Reading a minibinder's interface, mutant by mutant

The starting design is a three-helix minibinder of 66 residues, set against holo-[acyl-carrier-protein] synthase from Treponema pallidum subsp. pallidum.

Target: MIIGVGIDIVEIERFVSWTHNVRLLRRFFHQEEIVDFFKNHMRAQFLATRFAAKEAFGKALGTGLRNMELRNIRVCQNGWGKPRLEVYGAAQAMLAATGGTHIQVSLTHEREVASAIVIIEGEPL

Starting binder: SNEKNEDGLTKEEVKEKIRIHKRIAKEVHKEPLSTIEKFKKFYRLYKKNGMTEMAELVKEALDEMQ

This is the structural model for those sequences.
């Protein structure tokens, strides 16, 4: 059963200065996303798509992200495989509170924008 | 103008950091290196260019890999 759906679009330009800003990288990205960022040529669109996915997750929950650490919402993508979201801490607790058990995510970017869609699946409580 | 942002940097200083960052990225990815060797090179280049906070972020990741 679909519990929620969220979509978000962000401008990639917003993230250009983030690529060298340790404070923003640590605040908004999981450690493994930071490792992947360095491996992905430190591109601004990499950060933008992950940020859009975190925002889309907050929208799919219906609560936004106000009481969560965005670094605890991790986009996992191994090789050319389908991206997945993993959640920890307060994000995990919020997911469970909705009855959510599975998270689907799709990411894309086009020149100036990055977007993500998130679908939360499970059994409503 | 010389107005500073939230991190205490002018627009010109931000542009310079981005330029240095892009140059380091090109240099590290120029050759096929292992992940560990890439991170060692990132660490060395960020330190050389006075980007000490970035160097420490890289070292943290490198230490966890080893």
């Amino acid at each position: 059963m679909i519990i929620g759906v969220g979509i978000d679009i962000v401008e990639i330009e917003r993230f250009v200065s983030w690529t060298h800003n340790v404070r923003l990288l640590r605040r908004f990205f999981h450690q493994e996303e930071i490792v992947d960022f360095f491996k992905n040529h430190m591109r601004a669109q990499f950060l933008a798509t992950r940020f859009a996915a975190k925002e889309a997750f907050g929208k799919a929950l219906g609560t936004g992200l106000r009481n969560m650490e965005l670094r605890n919402i991790r986009v996992c993508q191994n090789g050319w495989g389908k991206p997945r979201l993993e959640v920890y801490g307060a994000a995990q607790a919020m997911l469970a509170a909705t009855g959510g058990t599975h998270i689907q995510v799709s990411l894309t970017h086009e020149r100036e924008v990055a977007s993500a869609i998130v679908i939360i699946e499970g059994e409503p409580l | 103008s010389n107005e500073k942002n939230e991190d205490g940097l002018t627009k010109e200083e931000v542009k310079e950091k981005i330029r240095i960052h892009k140059r380091i990225a090109k240099e590290v990815h120029k050759e096929p290196l292992s992940t560990i060797e890439k991170f060692k090179k990132f660490y060395r280049l960020y330190k050389k260019n006075g980007m000490t906070e970035m160097a420490e972020l890289v070292k943290e990741a490198l230490d966890e890999m080893q």

The binder's first helix lies along target Thr19, His20, His41 and Met42. Its second and third helices gather around target Phe38, with the third also covering Val22 and Val35. Binder Asp7 and Glu60 form salt bridges with target Arg23 and Arg26, respectively.

All structures and binding effects here are computed, and none has been measured. Each mutant is made from and compared with the reference, the best design so far, and its mutations are kept only if it improves on that design.

1. What follows from aspartate in place of Glu53 and leucine in place of Ala61? In the third helix, Glu53 rests on target Val22, while Ala61 only grazes target Gln31 and Val35. Result: a large predicted gain, making this mutant the reference. Asp53 still meets Val22, and Leu61 reaches target Gln31, Ile34, Val35 and Phe38. Filling that largely nonpolar space is a plausible reason, though the two mutations are not tested separately.

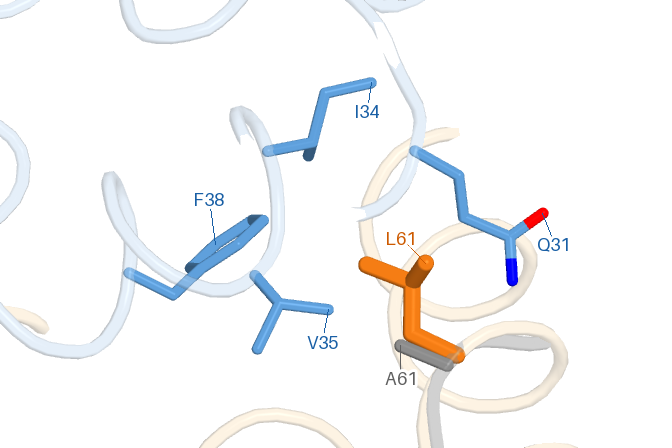
Leucine in place of Ala61 near target Gln31, Ile34, Val35 and Phe38, with the old side chain gray, the new one orange and target residues blue. Each close-up shows one of several predicted models, with close polar atoms joined by dashes; some don't hold up in repeat predictions, and the text doesn't count them.

2. How does the binder take asparagine in place of His29 and leucine in place of Met54? His29, in the first helix, touches target His41 and hydrogen-bonds to the backbone of target Phe38. Met54, in the third, spans target His20, Val22 and Phe38. Result: the predicted loss is large. Asn29 lacks the hydrogen bond, and the shorter, branched Leu54 misses Phe38. Both let go of the same target residue, and either could be responsible.

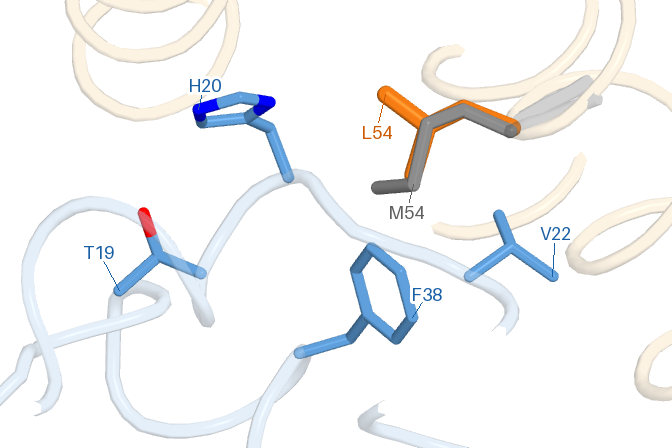
Leucine in place of Met54, with target Thr19, His20, Val22 and Phe38.

3. What about isoleucine in place of Glu6 and leucine in place of Ile18? Glu6, in the opening loop, forms a salt bridge with target Arg23, and first-helix Ile18 lies against target His20. Result: predicted binding hardly moves. Ile6 merely brushes Arg23, while Leu18 keeps His20 and adds target Val16. Either the salt bridge matters little or the added packing offsets its removal.

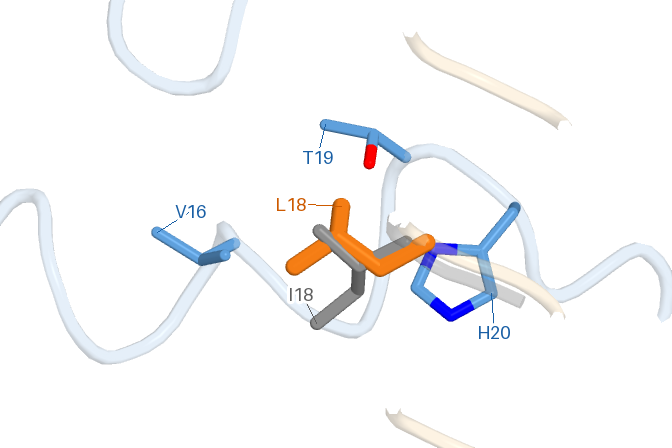
Leucine in place of Ile18, beside target Val16, Thr19 and His20.

4. What happens with arginine in place of Glu6 and methionine in place of His29? Glu6 pairs with target Arg23, and His29 meets target His41 and the Phe38 backbone. Result: a predicted loss. Arg6 brings positive charge near target Arg23 and Arg27, and Met29 touches target Lys39 and His41 without hydrogen bonding. Repulsion and the missing bond may each contribute.

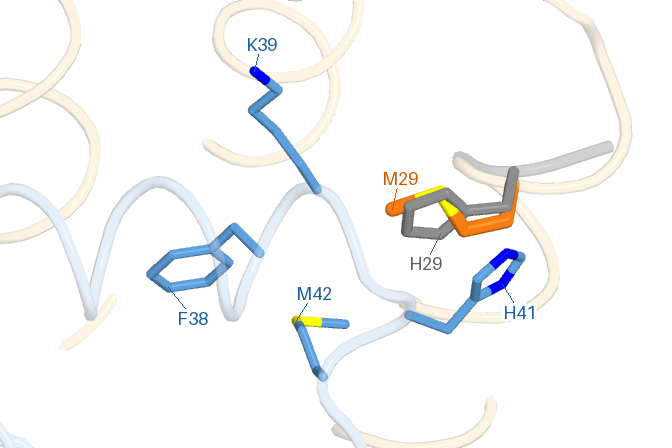
Methionine in place of His29, with target Phe38, Lys39, His41 and Met42.

5. Where do isoleucine in place of Phe39 and leucine in place of Asp53 lead? Second-helix Phe39 covers target Val35 and Phe38, while Asp53 touches target Val22. Result: a large predicted loss, with no reliable bound arrangement to inspect. Isoleucine may be a poor substitute for the broad aromatic ring, but removing the charge at 53 could also matter.

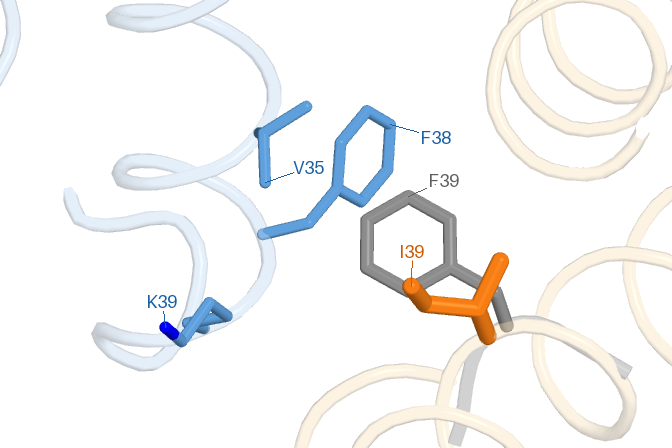
Isoleucine in place of Phe39, overlaid on the reference's pose, with target Val35, Phe38 and Lys39.

6. How do arginine in place of His29 and leucine in place of Phe42 fare? His29 contacts target His41 and the Phe38 backbone, and second-helix Phe42 sits against target Phe38 and Met42. Result: this pair brings a predicted gain and becomes the reference. Leu42 keeps both partners, while Arg29 gives up the hydrogen bond and approaches the like charge of target Arg43. Binder His21 shifts its backbone bond from target Thr19 to Met42, and binder Lys38 gains one to target Lys39. The smaller leucine may let the helices settle differently, although Arg29's own contacts offer no explanation.

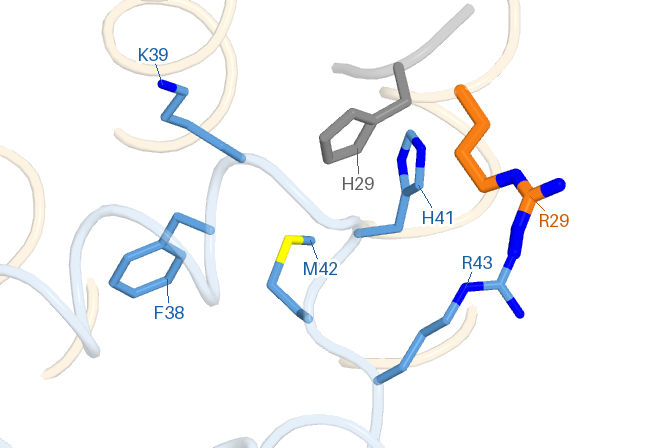
Arginine in place of His29, with target Phe38, Lys39, His41, Met42 and Arg43.

7. What comes of aspartate in place of Lys38 and alanine in place of Leu42? Both sit in the second helix, where Lys38 bonds to the backbone of target Lys39 and Leu42 contacts target Phe38 and Met42. Result: the predicted loss is large, and the complex cannot be modelled with confidence. Aspartate cannot donate lysine's hydrogen bond, and alanine probably leaves a hydrophobic gap.

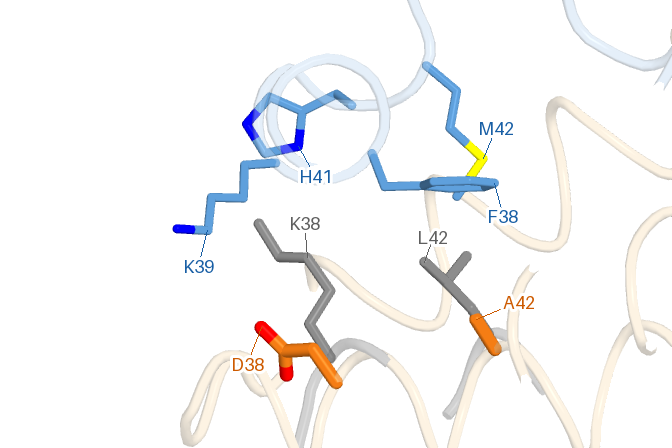
Aspartate in place of Lys38 and alanine in place of Leu42, with target Phe38, Lys39, His41 and Met42.

8. What of asparagine in place of His21 and histidine in place of Arg29, both in the first helix? His21 touches target Thr19, His20 and Met42, bonding to Thr19 and the Met42 backbone. Arg29 lies on target His41, near Arg43. Result: a predicted gain, and a new reference. Asn21 hydrogen-bonds to both the side chain and backbone of Thr19. The restored His29 bonds to the backbone of target Phe38, Lys39 and His41. Compact polar groups seem to suit these spots, and the charge conflict is gone, but the credit cannot be divided.

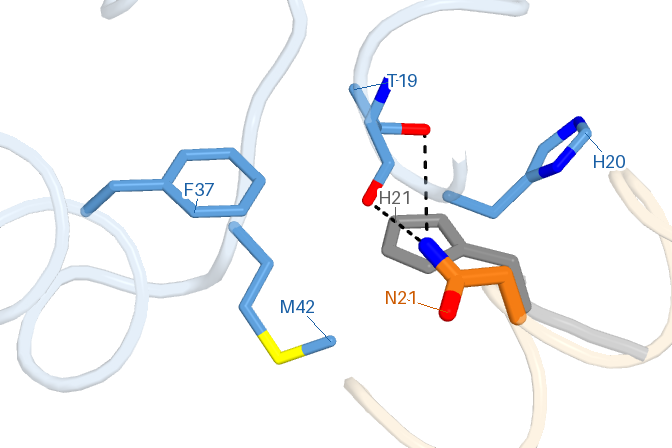
Asparagine in place of His21, with target Thr19, His20, Phe37 and Met42.

9. What do tyrosine in place of Asp7 and asparagine in place of Leu61 do? Loop residue Asp7 bonds to target Asn21 and pairs with target Arg23. Leu61 covers target Gln31, Val35 and Phe38. Result: the mutant shows a predicted loss. Tyr7 only leans on Arg23, and binder Glu6 loses its salt bridge too. Asn61 bonds to Gln31 but leaves Phe38, probably a poor trade on a mostly nonpolar patch.

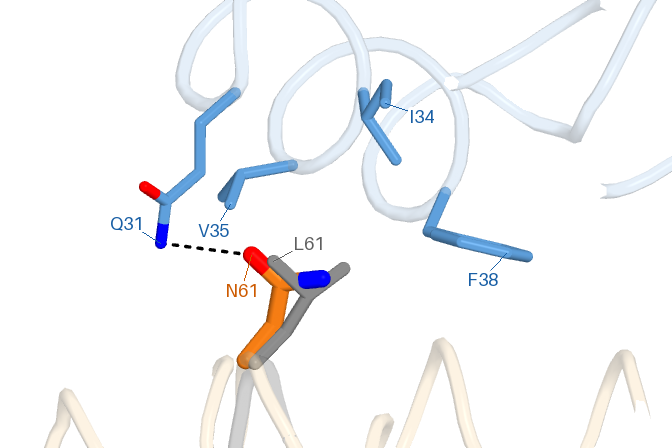
Asparagine in place of Leu61, with target Gln31, Ile34, Val35 and Phe38.

10. How does the interface respond to lysine in place of Tyr46 and tyrosine in place of Met65? Second-helix Tyr46 contacts target Phe38, and third-helix Met65 contacts target Val35. Result: a large predicted loss. Both new residues keep those partners, but binder Asn21 loses its bonds to target Thr19. Replacing a ring with a flexible, charged chain beside Phe38 may unsettle the fit, as might extra bulk at 65.

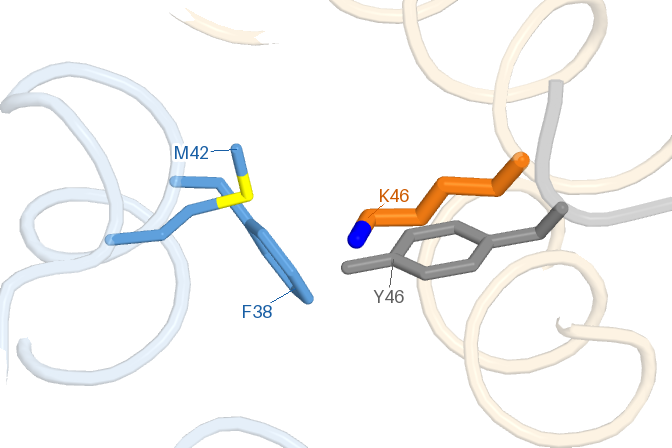
Lysine in place of Tyr46, beside target Phe38 and Met42.

11. What is the effect of arginine in place of Asn21 and phenylalanine in place of Leu61? Asn21 bonds to target Thr19 and touches His20, while Leu61 meets target Gln31, Val35 and Phe38. Result: a loss is predicted. Arg21 still bonds to Thr19 but trades that residue's backbone for target Met42's, and Phe61 exchanges Phe38 for target Ile34. Binder His29 also loses its bond to Phe38, so the long arginine may be displacing the first helix.

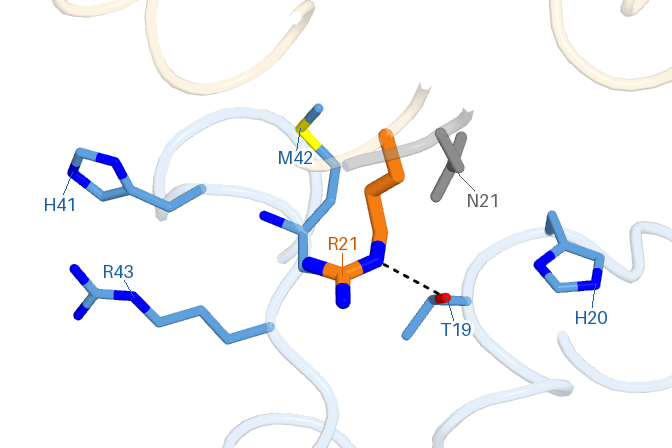
Arginine in place of Asn21, with target Thr19, His20, His41, Met42 and Arg43.

12. What follows from phenylalanine in place of His29 and glutamine in place of Glu64? His29 bonds to the backbone of target Phe38, Lys39 and His41, and third-helix Glu64 bonds to target Gln31. Result: essentially no predicted change. Gln64 preserves its bond, while Phe29 lies against target Lys39, His41 and Met42. Ring packing may compensate for histidine's hydrogen bonds, which are apparently not indispensable.

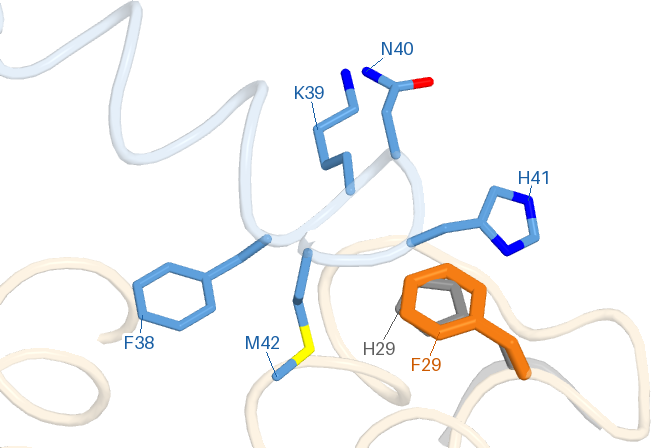
Phenylalanine in place of His29, with target Phe38, Lys39, Asn40, His41 and Met42.

13. What about phenylalanine in place of Ala25 and leucine in place of Glu64? First-helix Ala25 sits against target Met42, and Glu64 bonds to target Gln31. Result: this pair gives a predicted loss. Phe25 adds contact with target His41, but binder His29 loses its backbone bonds, and Leu64 can only rest on Gln31. The ring may crowd its neighbour without replacing what that neighbour supplied.

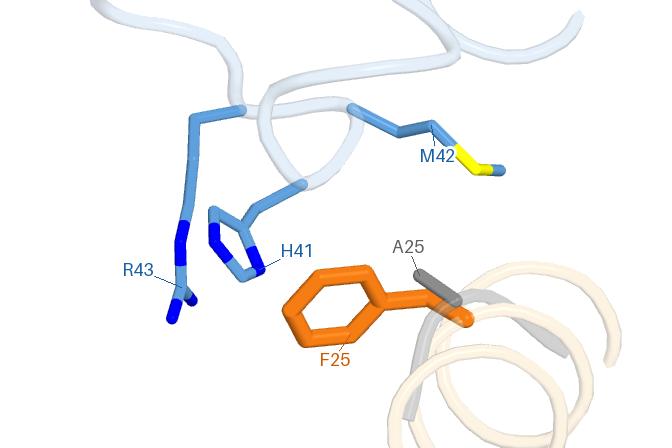
Phenylalanine in place of Ala25, with target His41, Met42 and Arg43.

14. How do valine in place of Thr35 and phenylalanine in place of Leu61 compare with the reference? Second-helix Thr35 touches target Lys39, and Leu61 covers target Gln31, Val35 and Phe38. Result: predicted binding stays level. The binder's new valine, shaped much like threonine, keeps Lys39. Phe61 again swaps Phe38 for target Ile34, suggesting that either large hydrophobic side chain can serve here.

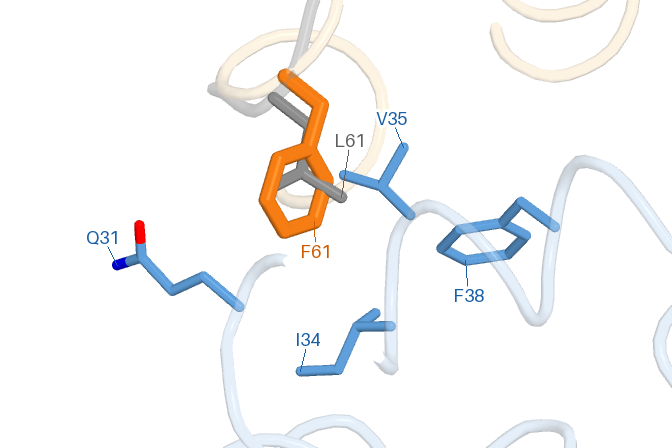
Phenylalanine in place of Leu61, with target Gln31, Ile34, Val35 and Phe38.

15. And phenylalanine in place of Leu61 with aspartate in place of Glu64? Both old residues meet target Gln31, and Leu61 also reaches target Val35 and Phe38. Result: neither gain nor loss is predicted. Phe61 contacts target Gln31, Ile34 and Val35, while Asp64 finds no lasting partner. The bond from 64 looks dispensable, and phenylalanine's repeated tolerance points toward Arg21 as the likelier cause of the loss in mutant 11.

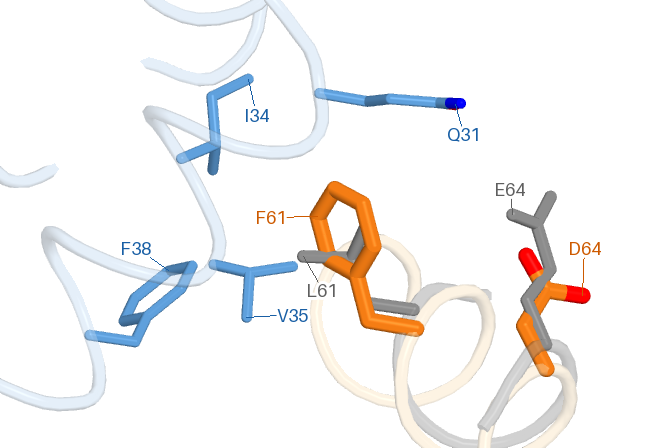
Phenylalanine in place of Leu61 and aspartate in place of Glu64, with target Gln31, Ile34, Val35 and Phe38.

16. What happens with serine in place of Met51 and aspartate in place of Glu64? Met51, in the loop before the third helix, rests on target His20, and Glu64 bonds to target Gln31. Result: the prediction is about unchanged. Ser51 hydrogen-bonds to His20, and this time Asp64 reaches Gln31. Histidine seems to accept a polar or a nonpolar neighbour here.

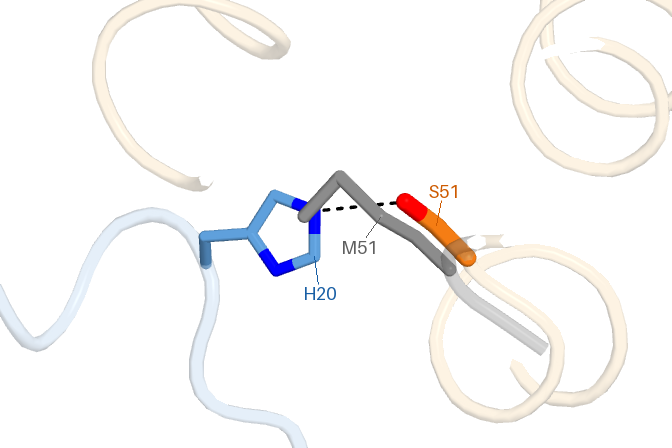
Serine in place of Met51, beside target His20.

17. Where do tyrosine in place of Asp7 and threonine in place of Lys17 lead? Asp7 engages target Asn21 and Arg23, and first-helix Lys17 lies on target His20. Result: no appreciable predicted change. Thr17 touches target Val16 and His20. Tyr7 moves to target Glu11, Glu13 and Arg14, and both of the loop's salt bridges to Arg23 vanish. The loop appears adaptable, which makes Asn61 the stronger suspect in mutant 9.

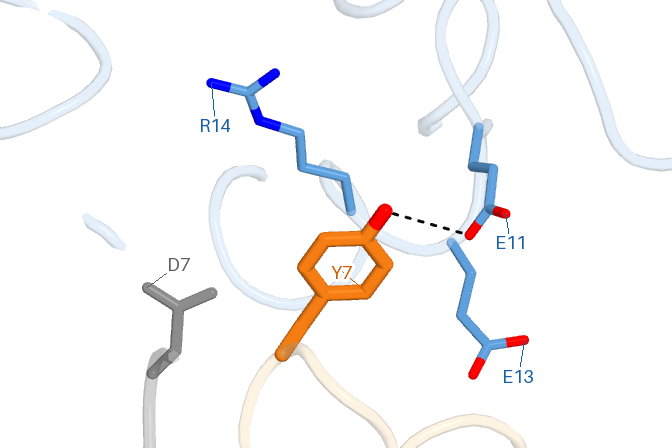
Tyrosine in place of Asp7, with the old binder overlaid on the new pose, near target Glu11, Glu13 and Arg14.

18. What do lysine in place of Glu6 and valine in place of Thr35 bring? Glu6 pairs with target Arg23, and Thr35 touches target Lys39. Result: predicted binding holds steady. Valine keeps the Lys39 contact, and Lys6 lies against Arg23 despite their like charges. Positive charge at 6 is thus tolerable, so simple repulsion is an incomplete explanation for mutant 4.

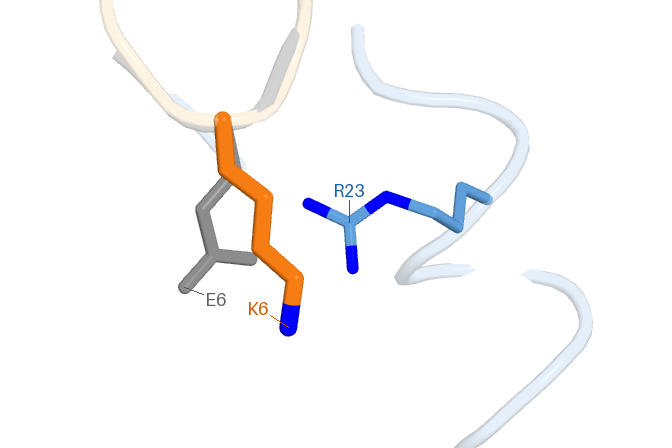
Lysine in place of Glu6, beside target Arg23.

The best design overall is mutant 8, a large predicted gain over the start with a confidently modelled interface. It carries Asn21, Leu42, Asp53 and Leu61, with the original histidine back at 29.

Final binder: SNEKNEDGLTKEEVKEKIRINKRIAKEVHKEPLSTIEKFKKLYRLYKKNGMTDMAELVKELLDEMQ

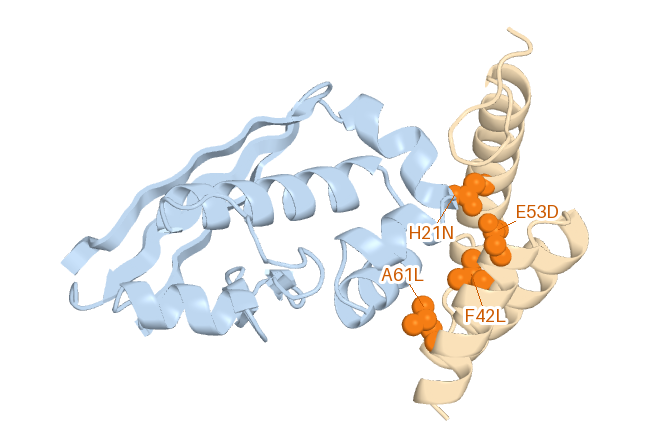
The final complex, with the target pale blue, the binder pale orange and side chains that differ from the start as orange spheres.

What does this target want from a binder? The predictions favor a hydrophobic and aromatic enclosure of target Phe38, supplied by binder Phe39, Leu42, Tyr46, Met54, Leu57, Val58 and Leu61. Position 61, which also covers target Val35, does well with leucine or phenylalanine. Along the first helix, they favor asparagine at 21 for target Thr19, a small residue at 25 against target Met42, and histidine or phenylalanine at 29 beside target His41. Binder positions 6, 7, 17, 18, 35, 51 and 64 appear more forgiving.

Because the mutations come in pairs, individual blame stays uncertain. Still, the predictions argue against isoleucine at 39, alanine at 42 with aspartate at 38, lysine at 46, leucine at 54, asparagine at 61, and bulky replacements at 21 or 25.